User: How does this antibody Fv sit on its target, a CinA C-terminal domain-containing protein from candidate phyla bacteria?

Target: MPEEVLRAHGAVSGQCAEAMVRGVCRLGGSACGLAVTGIAGPDGGTPTKPVGTVWVGVAVNSQAAAHHFLFDGDRAAVKWQSAQAALDLLRRALLASR

Starting design: VH: QVQLQQSRAELARPGASVKMSCKASGYESTFGMTQWVKQRPGQALEWIGYIYAGFGTKKNNQKFKDKATLTADKSSSTAYMQLSSLTSDDSAVYYCARKEGNSYYWGQGTTLTVSS VL: DIVLTQSPAILSVTPGDSVSLSCRASQSIDDLLHWYQQRSHESPRLLITYATKLESGIPSRFSGNGSGTDFTLNINSVETEDFGMYFCQQVYGLTLTFGGGTKLEIK

This is the structural model for those sequences.
């Protein structure tokens, strides 16, 4: 994770999610990857980011993007919604790359 | 790339209910979010609420909790808003806007006129 | 609710002028702010997402900056089609509130 991205934008940001997914693809040597960063549950919230704010990074063939979601519910519900959204985004990105 | 078509203008009497629609076409995703917005003539945009049809979740502005009911039909890619117990204050243009990815696509608006 | 205060309420300019429109949030909202244009009798049109990202199809004379509580929409060399209302919207909190708007009008 680039230190300047964390310093400038924090861990829950589009910039962070994008950097994370690029790193996963590079370290894993894969053509695709996912990364999710967000506040999970009531105890995971920070003073500046409410519970349910999620950024999902998706990368396919060197093309990375981050997508923002506003999920409602407790920590488990937010994690479930995040997983569903991330897999759907990857699926759609893979289909578009054919 | 997503297009939204809203239902036609409505004329209603006080105390009645109306149900408006917002049909998405094009490349709408399962987890797109539809929000609803009210605008009275010459006034600011007022957020009513949103619905994530794919998750079955929704959130209302507390101001509209007892006024607006948001629903959706995933199979037809259509979101709905029902306004109940209508008064003249409900006369406005109502927009839907759909978040796909990080962008928003707006419908053309549905005008509601409430008169005795 | 998070309050967005837009200023000025009305901005009268001549085509060719460069202007800045302000949106101030009642608390930090990071970069989770969008800008819209609304011409008379039209739907809102998305200009800028996440404070700084220019939407596809929007002329490059529009730009946005800011984070936290203070945000600015810039229009470099106003054109006649730019007159109308401008709104900011935050997507940080639980209620996705709009600002009161700035009317950009011809002087």
């Amino acid at each position: 994770m680039p230190e300047e991205v964390l310093r400038a934008h924090g861990a829950v940001s589009g910039q962070c999610a994008e950097a994370m997914v690029r790193g996963v693809c590079r370290l894993g040597g894969s053509a695709c990857g996912l990364a999710v960063t967000g506040i999970a549950g009531p105890d995971g919230g920070t003073p500046t980011k409410p519970v349910g704010t999620v950024w999902v990074g998706v990368a396919v063939n060197s093309q990375a993007a981050a997508h923002h979601f506003l999920f409602d519910g407790d920590r488990a519900a937010v994690k479930w919604q995040s997983a569903q959204a991330a897999l759907d985004l990857l699926r759609r990105a893979l289909l578009a790359s054919r | 790339q997503v297009q939204l078509q809203q239902s036609r203008a409505e004329l209603a009497r006080p105390g009645a209910s109306v149900k408006m629609s917002c049909k998405a076409s094009g490349y709408e995703s399962t987890f797109g979010m539809t929000q609803w917005v009210k605008q009275r003539p010459g006034q600011a945009l007022e957020w009513i609420g949103y619905i994530y049809a794919g998750f079955g979740t929704k959130k209302n502005n507390q101001k509209f909790k007892d006024k607006a009911t948001l629903t959706a039909d995933k199979s037809s890619s259509t979101a709905y808003m029902q306004l109940s117990s209508l008064t003249s204050d409900d006369s406005a243009v109502y927009y839907c806007a759909r978040k796909e990815g990080n962008s928003y696509y707006w419908g053309q608006g549905t005008t509601l006129t409430v008169s005795s | 609710d998070i309050v967005l205060t837009q200023s000025p309420a009305i901005l009268s300019v001549t085509p060719g002028d460069s202007v800045s429109l302000s949106c101030r949030a009642s608390q930090s909202i990071d970069d989770l702010l969008h800008w819209y244009q609304q011409r008379s009798h039209e739907s809102p049109r998305l200009l800028i997402t996440y404070a700084t990202k220019l939407e596809s199809g929007i002329p490059s004379r529009f730009s946005g900056n800011g984070s936290g509580t203070d945000f600015t929409l810039n229009i470099n060399s106003v054109e006649t089609e730019d007159f109308g209302m401008y709104f900011c919207q935050q997507v940080y909190g639980l209620t996705l509130t709009f600002g009161g708007g700035t009317k950009l009008e011809i002087k």

Expert: Every structure and outcome here is computed, with no binding measured. Numbering is sequential along each chain; HC and LC mark the heavy and light chains, and unmarked residues are the target's.

HC Phe31 and HC Phe55 lie against the helix bearing Gln81 and Asp88. HC Tyr52, HC Lys99 and HC Asn102 hydrogen-bond to the strand backbone from Ala66 to Leu70. LC Tyr50 covers Trp55 and His68, while LC Tyr92 meets the Thr48 loop.

User: What happens with HC tyrosine 50 to phenylalanine, HC lysine 59 to arginine and LC aspartate 30 to histidine?

Expert: This mutant ranks far lower. In the parent, the best design so far, HC Lys59 forms a salt bridge with Asp72, as does LC Asp30 with Lys49. Histidine gives up that negative charge, but without a reliable pose the cause is unclear.

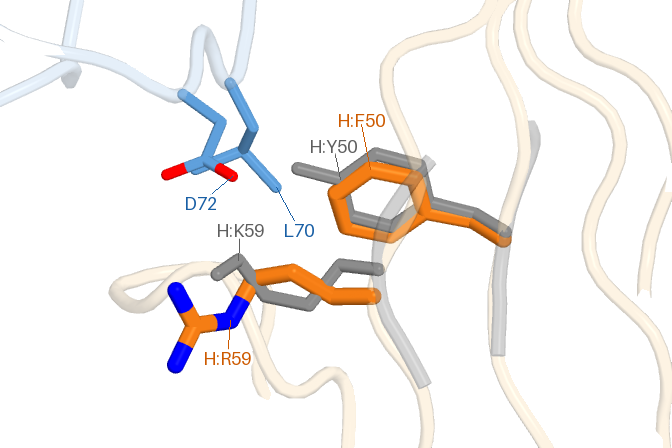
HC lysine 59 to arginine and tyrosine 50 to phenylalanine, overlaid on the parent's pose near Leu70 and Asp72, with old side chains gray, new ones orange and target residues blue. These views use one predicted model apiece and draw its polar contacts as dashes; the description keeps to bonds found in a majority of the models.

User: And HC phenylalanine 31 to tyrosine, HC tyrosine 52 to arginine and LC glycine 93 to isoleucine?

Expert: It comes out ahead in the prediction and becomes the parent. HC Tyr31, in CDR-H1, reaches Phe69 and Leu89 and hydrogen-bonds to Arg92. HC Arg52 keeps the bond to Leu70's backbone and rests against Phe71. LC Ile93 touches Pro50, where glycine offered no side chain. Any of these could help.

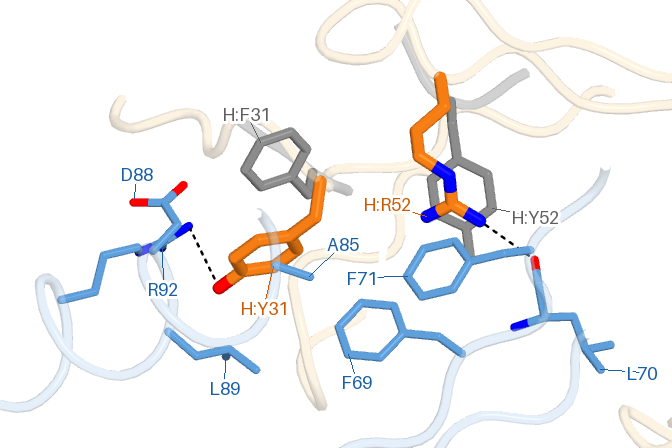
HC phenylalanine 31 to tyrosine and tyrosine 52 to arginine, with Phe69, Leu70, Phe71 and Arg92.

User: HC threonine 57 to serine, LC valine 91 to asparagine and LC tyrosine 92 to phenylalanine?

Expert: The mutant underperforms badly in silico. LC Asn91 gains a hydrogen bond to His68, but LC Phe92 loses tyrosine's hold on Thr48 and Lys49, keeping only Pro50. HC 57 just grazes Gln81 either way.

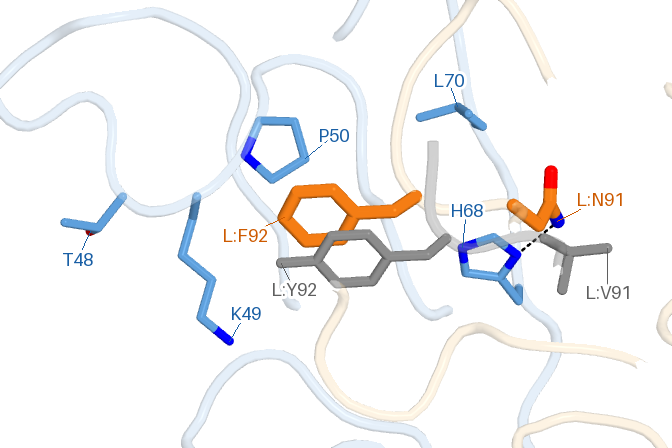
LC tyrosine 92 to phenylalanine and valine 91 to asparagine, with Thr48, Pro50 and His68.

User: HC serine 29 to asparagine, HC tyrosine 50 to arginine and LC tyrosine 92 to tryptophan?

Expert: It falls far behind in the prediction, with no dependable pose. Larger side chains might crowd Arg92 at HC 29 or the Thr48 loop at LC 92.

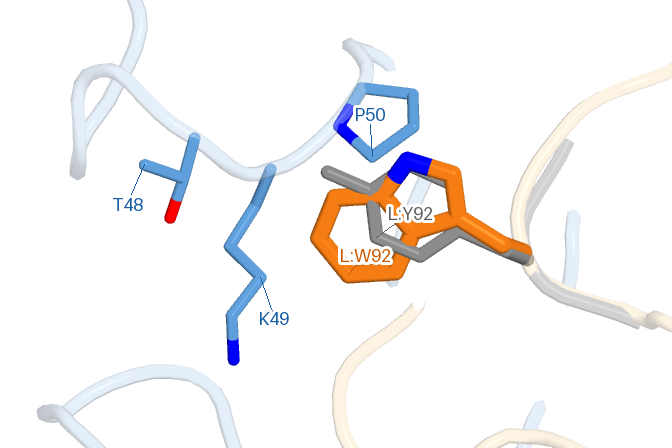
LC tyrosine 92 to tryptophan, overlaid on the parent's pose beside Thr48, Lys49 and Pro50.

User: HC tyrosine 31 to phenylalanine with HC glycine 101 to phenylalanine?

Expert: The two designs rank about level, so the parent stays. HC Phe31 keeps the packing but lacks the hydroxyl that bonded to Arg92. HC Phe101 adds contact with His67 and Leu89, perhaps compensating.

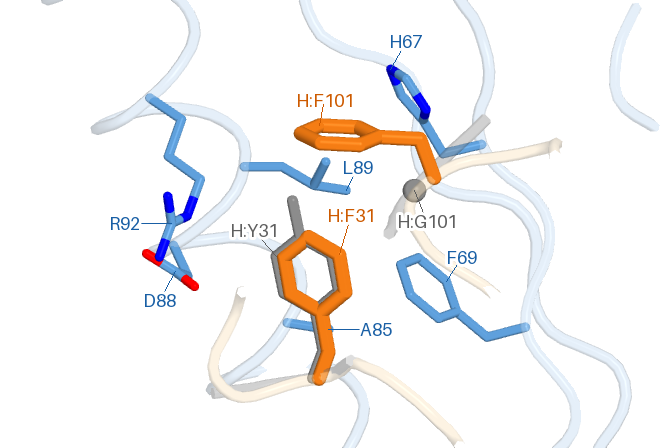
HC tyrosine 31 and glycine 101 to phenylalanine, with His67, Leu89 and Arg92.

User: HC phenylalanine 55 to leucine, LC aspartate 30 to phenylalanine and LC tyrosine 50 to glycine?

Expert: This ranks lower. The smaller HC Leu55 no longer reaches Phe71 or Ala85, LC 30 loses its Lys49 salt bridge, and LC Gly50 has no ring to cover Trp55 and His68.

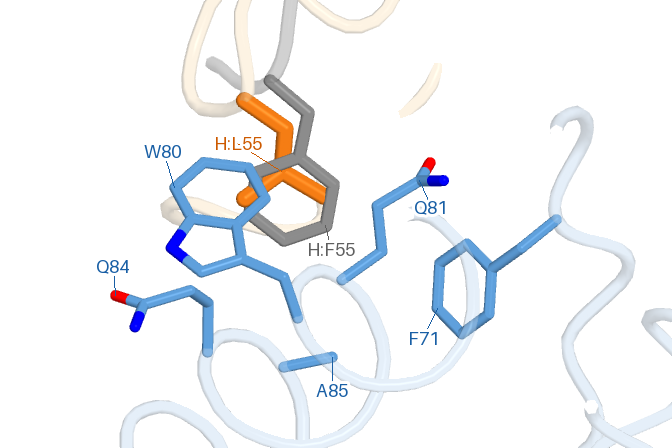
HC phenylalanine 55 to leucine, among Phe71, Trp80, Gln81, Gln84 and Ala85.

User: HC tyrosine 27 to arginine and HC glycine 101 to serine?

Expert: The mutant outperforms the parent in silico and replaces it. In CDR-H3, HC Ser101 hydrogen-bonds to His67, which glycine only brushed, and HC Asn102 regains a bond to His68's backbone. HC Arg27 gives up tyrosine's Arg91 bond and puts positive charge near Arg92, so serine seems the likelier contributor.

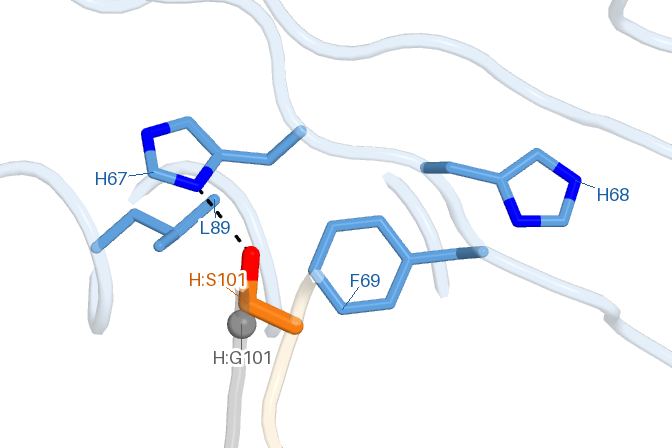
HC glycine 101 to serine, near His67 and His68.

User: HC phenylalanine 55 to leucine, now with HC lysine 99 to leucine?

Expert: It comes out behind in the prediction. HC Leu55 retains only Gln81 and Gln84. HC Leu99 cannot make lysine's hydrogen bond to His68's backbone, and HC Asn102 loses its bond there too.

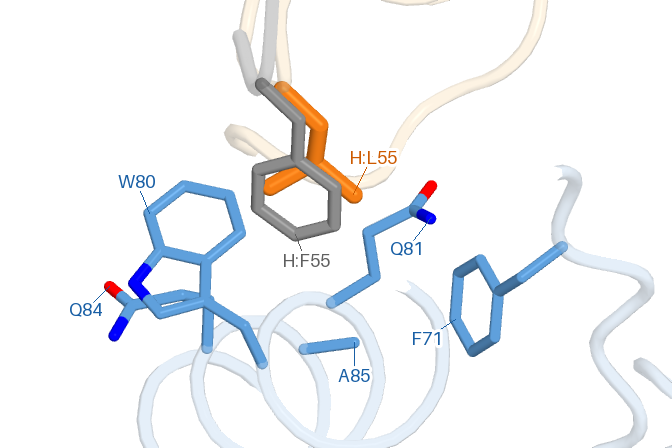
HC phenylalanine 55 to leucine, with Phe71, Trp80, Gln81 and Gln84.

User: HC asparagine 102 to phenylalanine, LC aspartate 30 to glycine and LC isoleucine 93 to valine?

Expert: That ranks much lower, and its placement is uncertain. HC Asn102 bonds to the backbone of Ala66 and His68; a phenyl ring cannot replace its amide, a plausible cause.

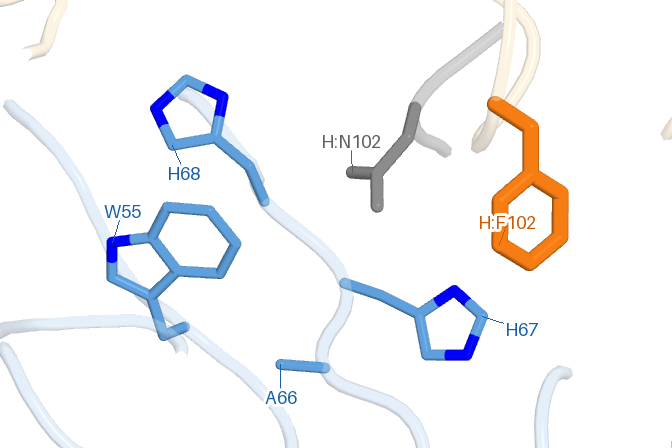
HC asparagine 102 to phenylalanine, overlaid on the parent's pose by Ala66 and His68.

User: LC leucine 32 and LC tyrosine 50 both to isoleucine, with LC leucine 94 to phenylalanine?

Expert: It heavily underperforms in silico, without a trustworthy pose. LC Leu32 and LC Tyr50 both cover Trp55 and His68, and LC Leu94 touches Leu70. The replacements are hydrophobic too, so shape may matter, as may tyrosine's lost bond to His68.

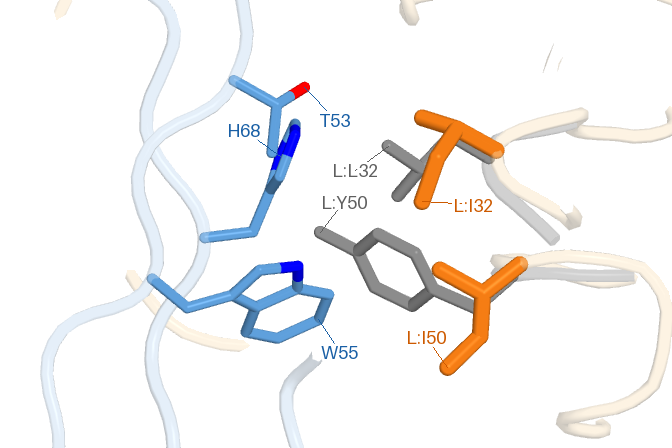
LC leucine 32 and tyrosine 50 to isoleucine, overlaid on the parent's pose near Trp55 and His68.

User: HC arginine 27 to tyrosine, HC asparagine 102 to glutamine and LC isoleucine 93 to alanine?

Expert: The prediction puts it far behind. HC Tyr27 recovers its Arg91 bond, but the longer HC Gln102 bonds to Ala66 while missing His68, and LC Ala93 loses isoleucine's contact with Val51. The strand may need asparagine's exact reach.

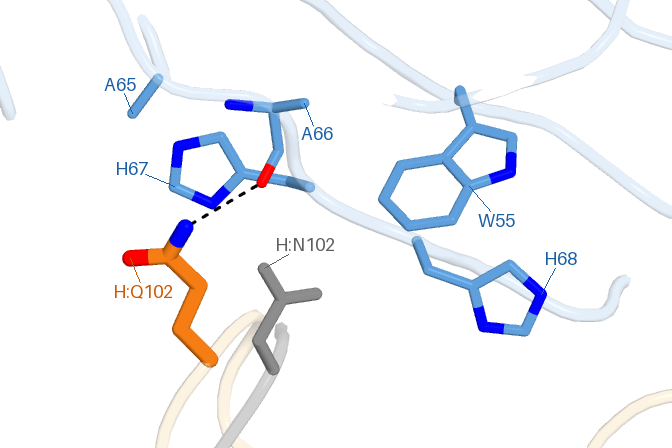
HC asparagine 102 to glutamine, beside Ala66, His67 and His68.

User: LC isoleucine 29 to valine, LC valine 91 to histidine and LC tyrosine 92 to valine?

Expert: This mutant ranks higher and becomes the parent. In CDR-L3, LC 92 trades a bond to Thr53 for contact with Thr48. LC His91 only skims His68, which valine engaged, and LC 29 stays off the target. These contacts leave the gain unexplained.

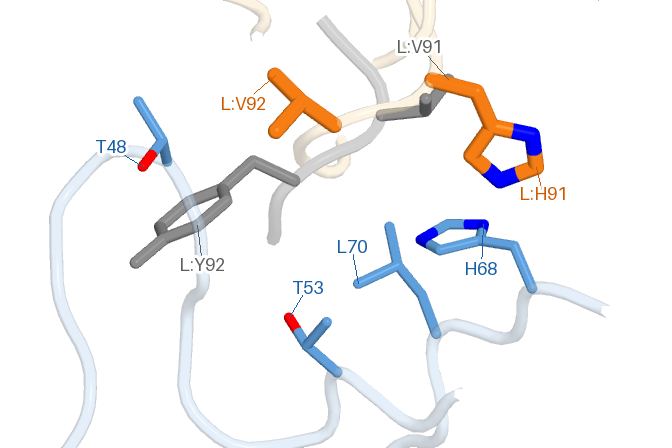
LC tyrosine 92 to valine and valine 91 to histidine, with Thr48, Thr53 and His68.

User: HC tyrosine 31 to phenylalanine with LC histidine 91 to valine?

Expert: It ranks far lower. HC Phe31 loses Phe69, Ala85 and Leu89, while LC 91 remains marginal. The same HC mutation was tolerated earlier alongside HC Phe101, so context or the LC change may be responsible.

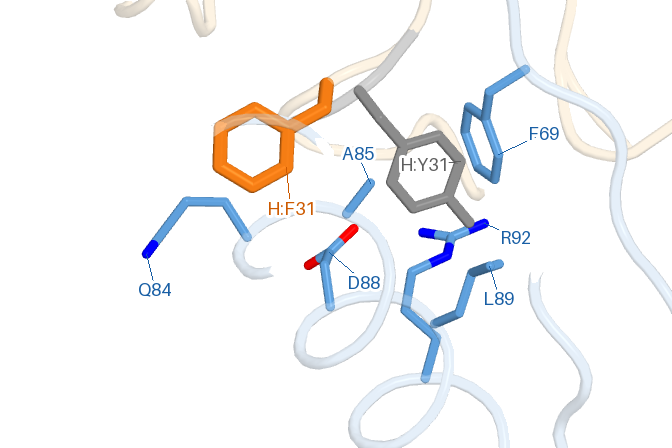
HC tyrosine 31 to phenylalanine, with Phe69, Ala85, Asp88 and Leu89.

User: HC arginine 27 to histidine, HC serine 29 to aspartate and LC aspartate 30 to asparagine?

Expert: The mutant underperforms in silico. HC Asp29 forms a salt bridge with Arg92 but sits near the like-charged Asp88, which may offset it. HC His27 loses contact and HC Tyr31 slips off Phe69 and Ala85, though LC Asn30 gains a bond to Thr48.

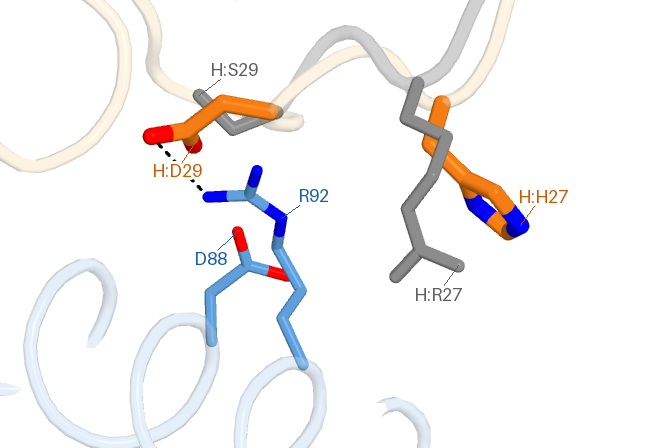
HC serine 29 to aspartate and arginine 27 to histidine, near Asp88 and Arg92.

User: HC arginine 52 to tryptophan, HC lysine 59 to tyrosine and LC histidine 91 to arginine?

Expert: It comes out far behind in the prediction, lacking a settled pose. HC Arg52 bonds to Leu70's backbone, as tyrosine once did; tryptophan may fit poorly there, though either other mutation could be responsible.

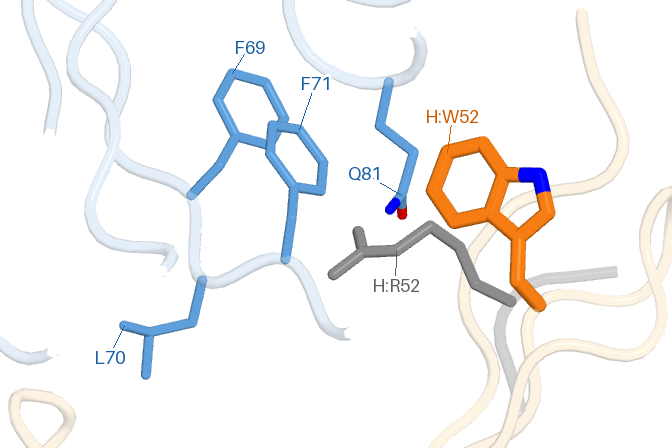
HC arginine 52 to tryptophan, overlaid on the parent's pose by Leu70 and Phe71.

User: HC serine 29 to asparagine, HC serine 101 to lysine and LC valine 92 to phenylalanine?

Expert: This ranks much lower, with no reliable pose. All enlarge side chains that touch the target, at Arg92, His67 and Thr48 respectively. Bulk alone is a doubtful explanation, since HC 101 has tolerated phenylalanine and LC 92 tyrosine.

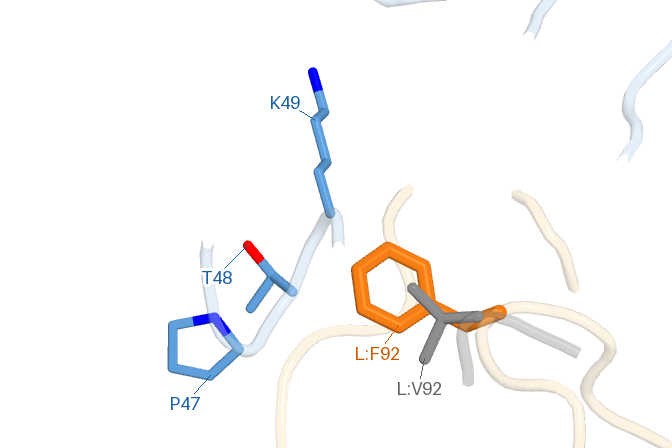
LC valine 92 to phenylalanine, overlaid on the parent's pose near Pro47, Thr48 and Lys49.

User: Which design is best overall, and what does this target want?

Expert: The current parent ranks far above the start, with a confidently predicted interface. It carries forward HC Arg27, HC Tyr31, HC Arg52, HC Ser101, LC Val29, LC His91, LC Val92 and LC Ile93.

Final design: VH: QVQLQQSRAELARPGASVKMSCKASGRESTYGMTQWVKQRPGQALEWIGYIRAGFGTKKNNQKFKDKATLTADKSSSTAYMQLSSLTSDDSAVYYCARKESNSYYWGQGTTLTVSS VL: DIVLTQSPAILSVTPGDSVSLSCRASQSVDDLLHWYQQRSHESPRLLITYATKLESGIPSRFSGNGSGTDFTLNINSVETEDFGMYFCQQHVILTLTFGGGTKLEIK

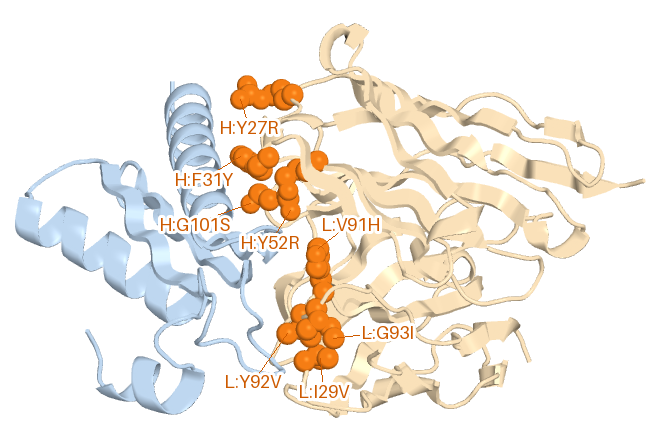
The final complex, with the target pale blue, the binder pale orange and side chains differing from the start as orange spheres.

Mutations always came in groups, so individual roles are inferred. The predictions favor hydrogen bonding along the target's strand: HC Arg52 to Leu70, HC Lys99 and HC Asn102 to the backbone around His68, and HC Ser101 to His67. They favor aromatic rings at HC 31 and HC 55, between strand and helix, with small polar HC Ser29 and HC Thr30 beside Arg92 and Asp88. LC Leu32 and LC Tyr50 cover Trp55 and His68, while aliphatic residues at LC 92 to 94 meet Thr48, Pro50 and Leu70.

The predictions argue against leucine at HC 55, replacing HC Asn102 or LC Tyr50, asparagine or aspartate at HC 29, and phenylalanine or tryptophan at LC 92.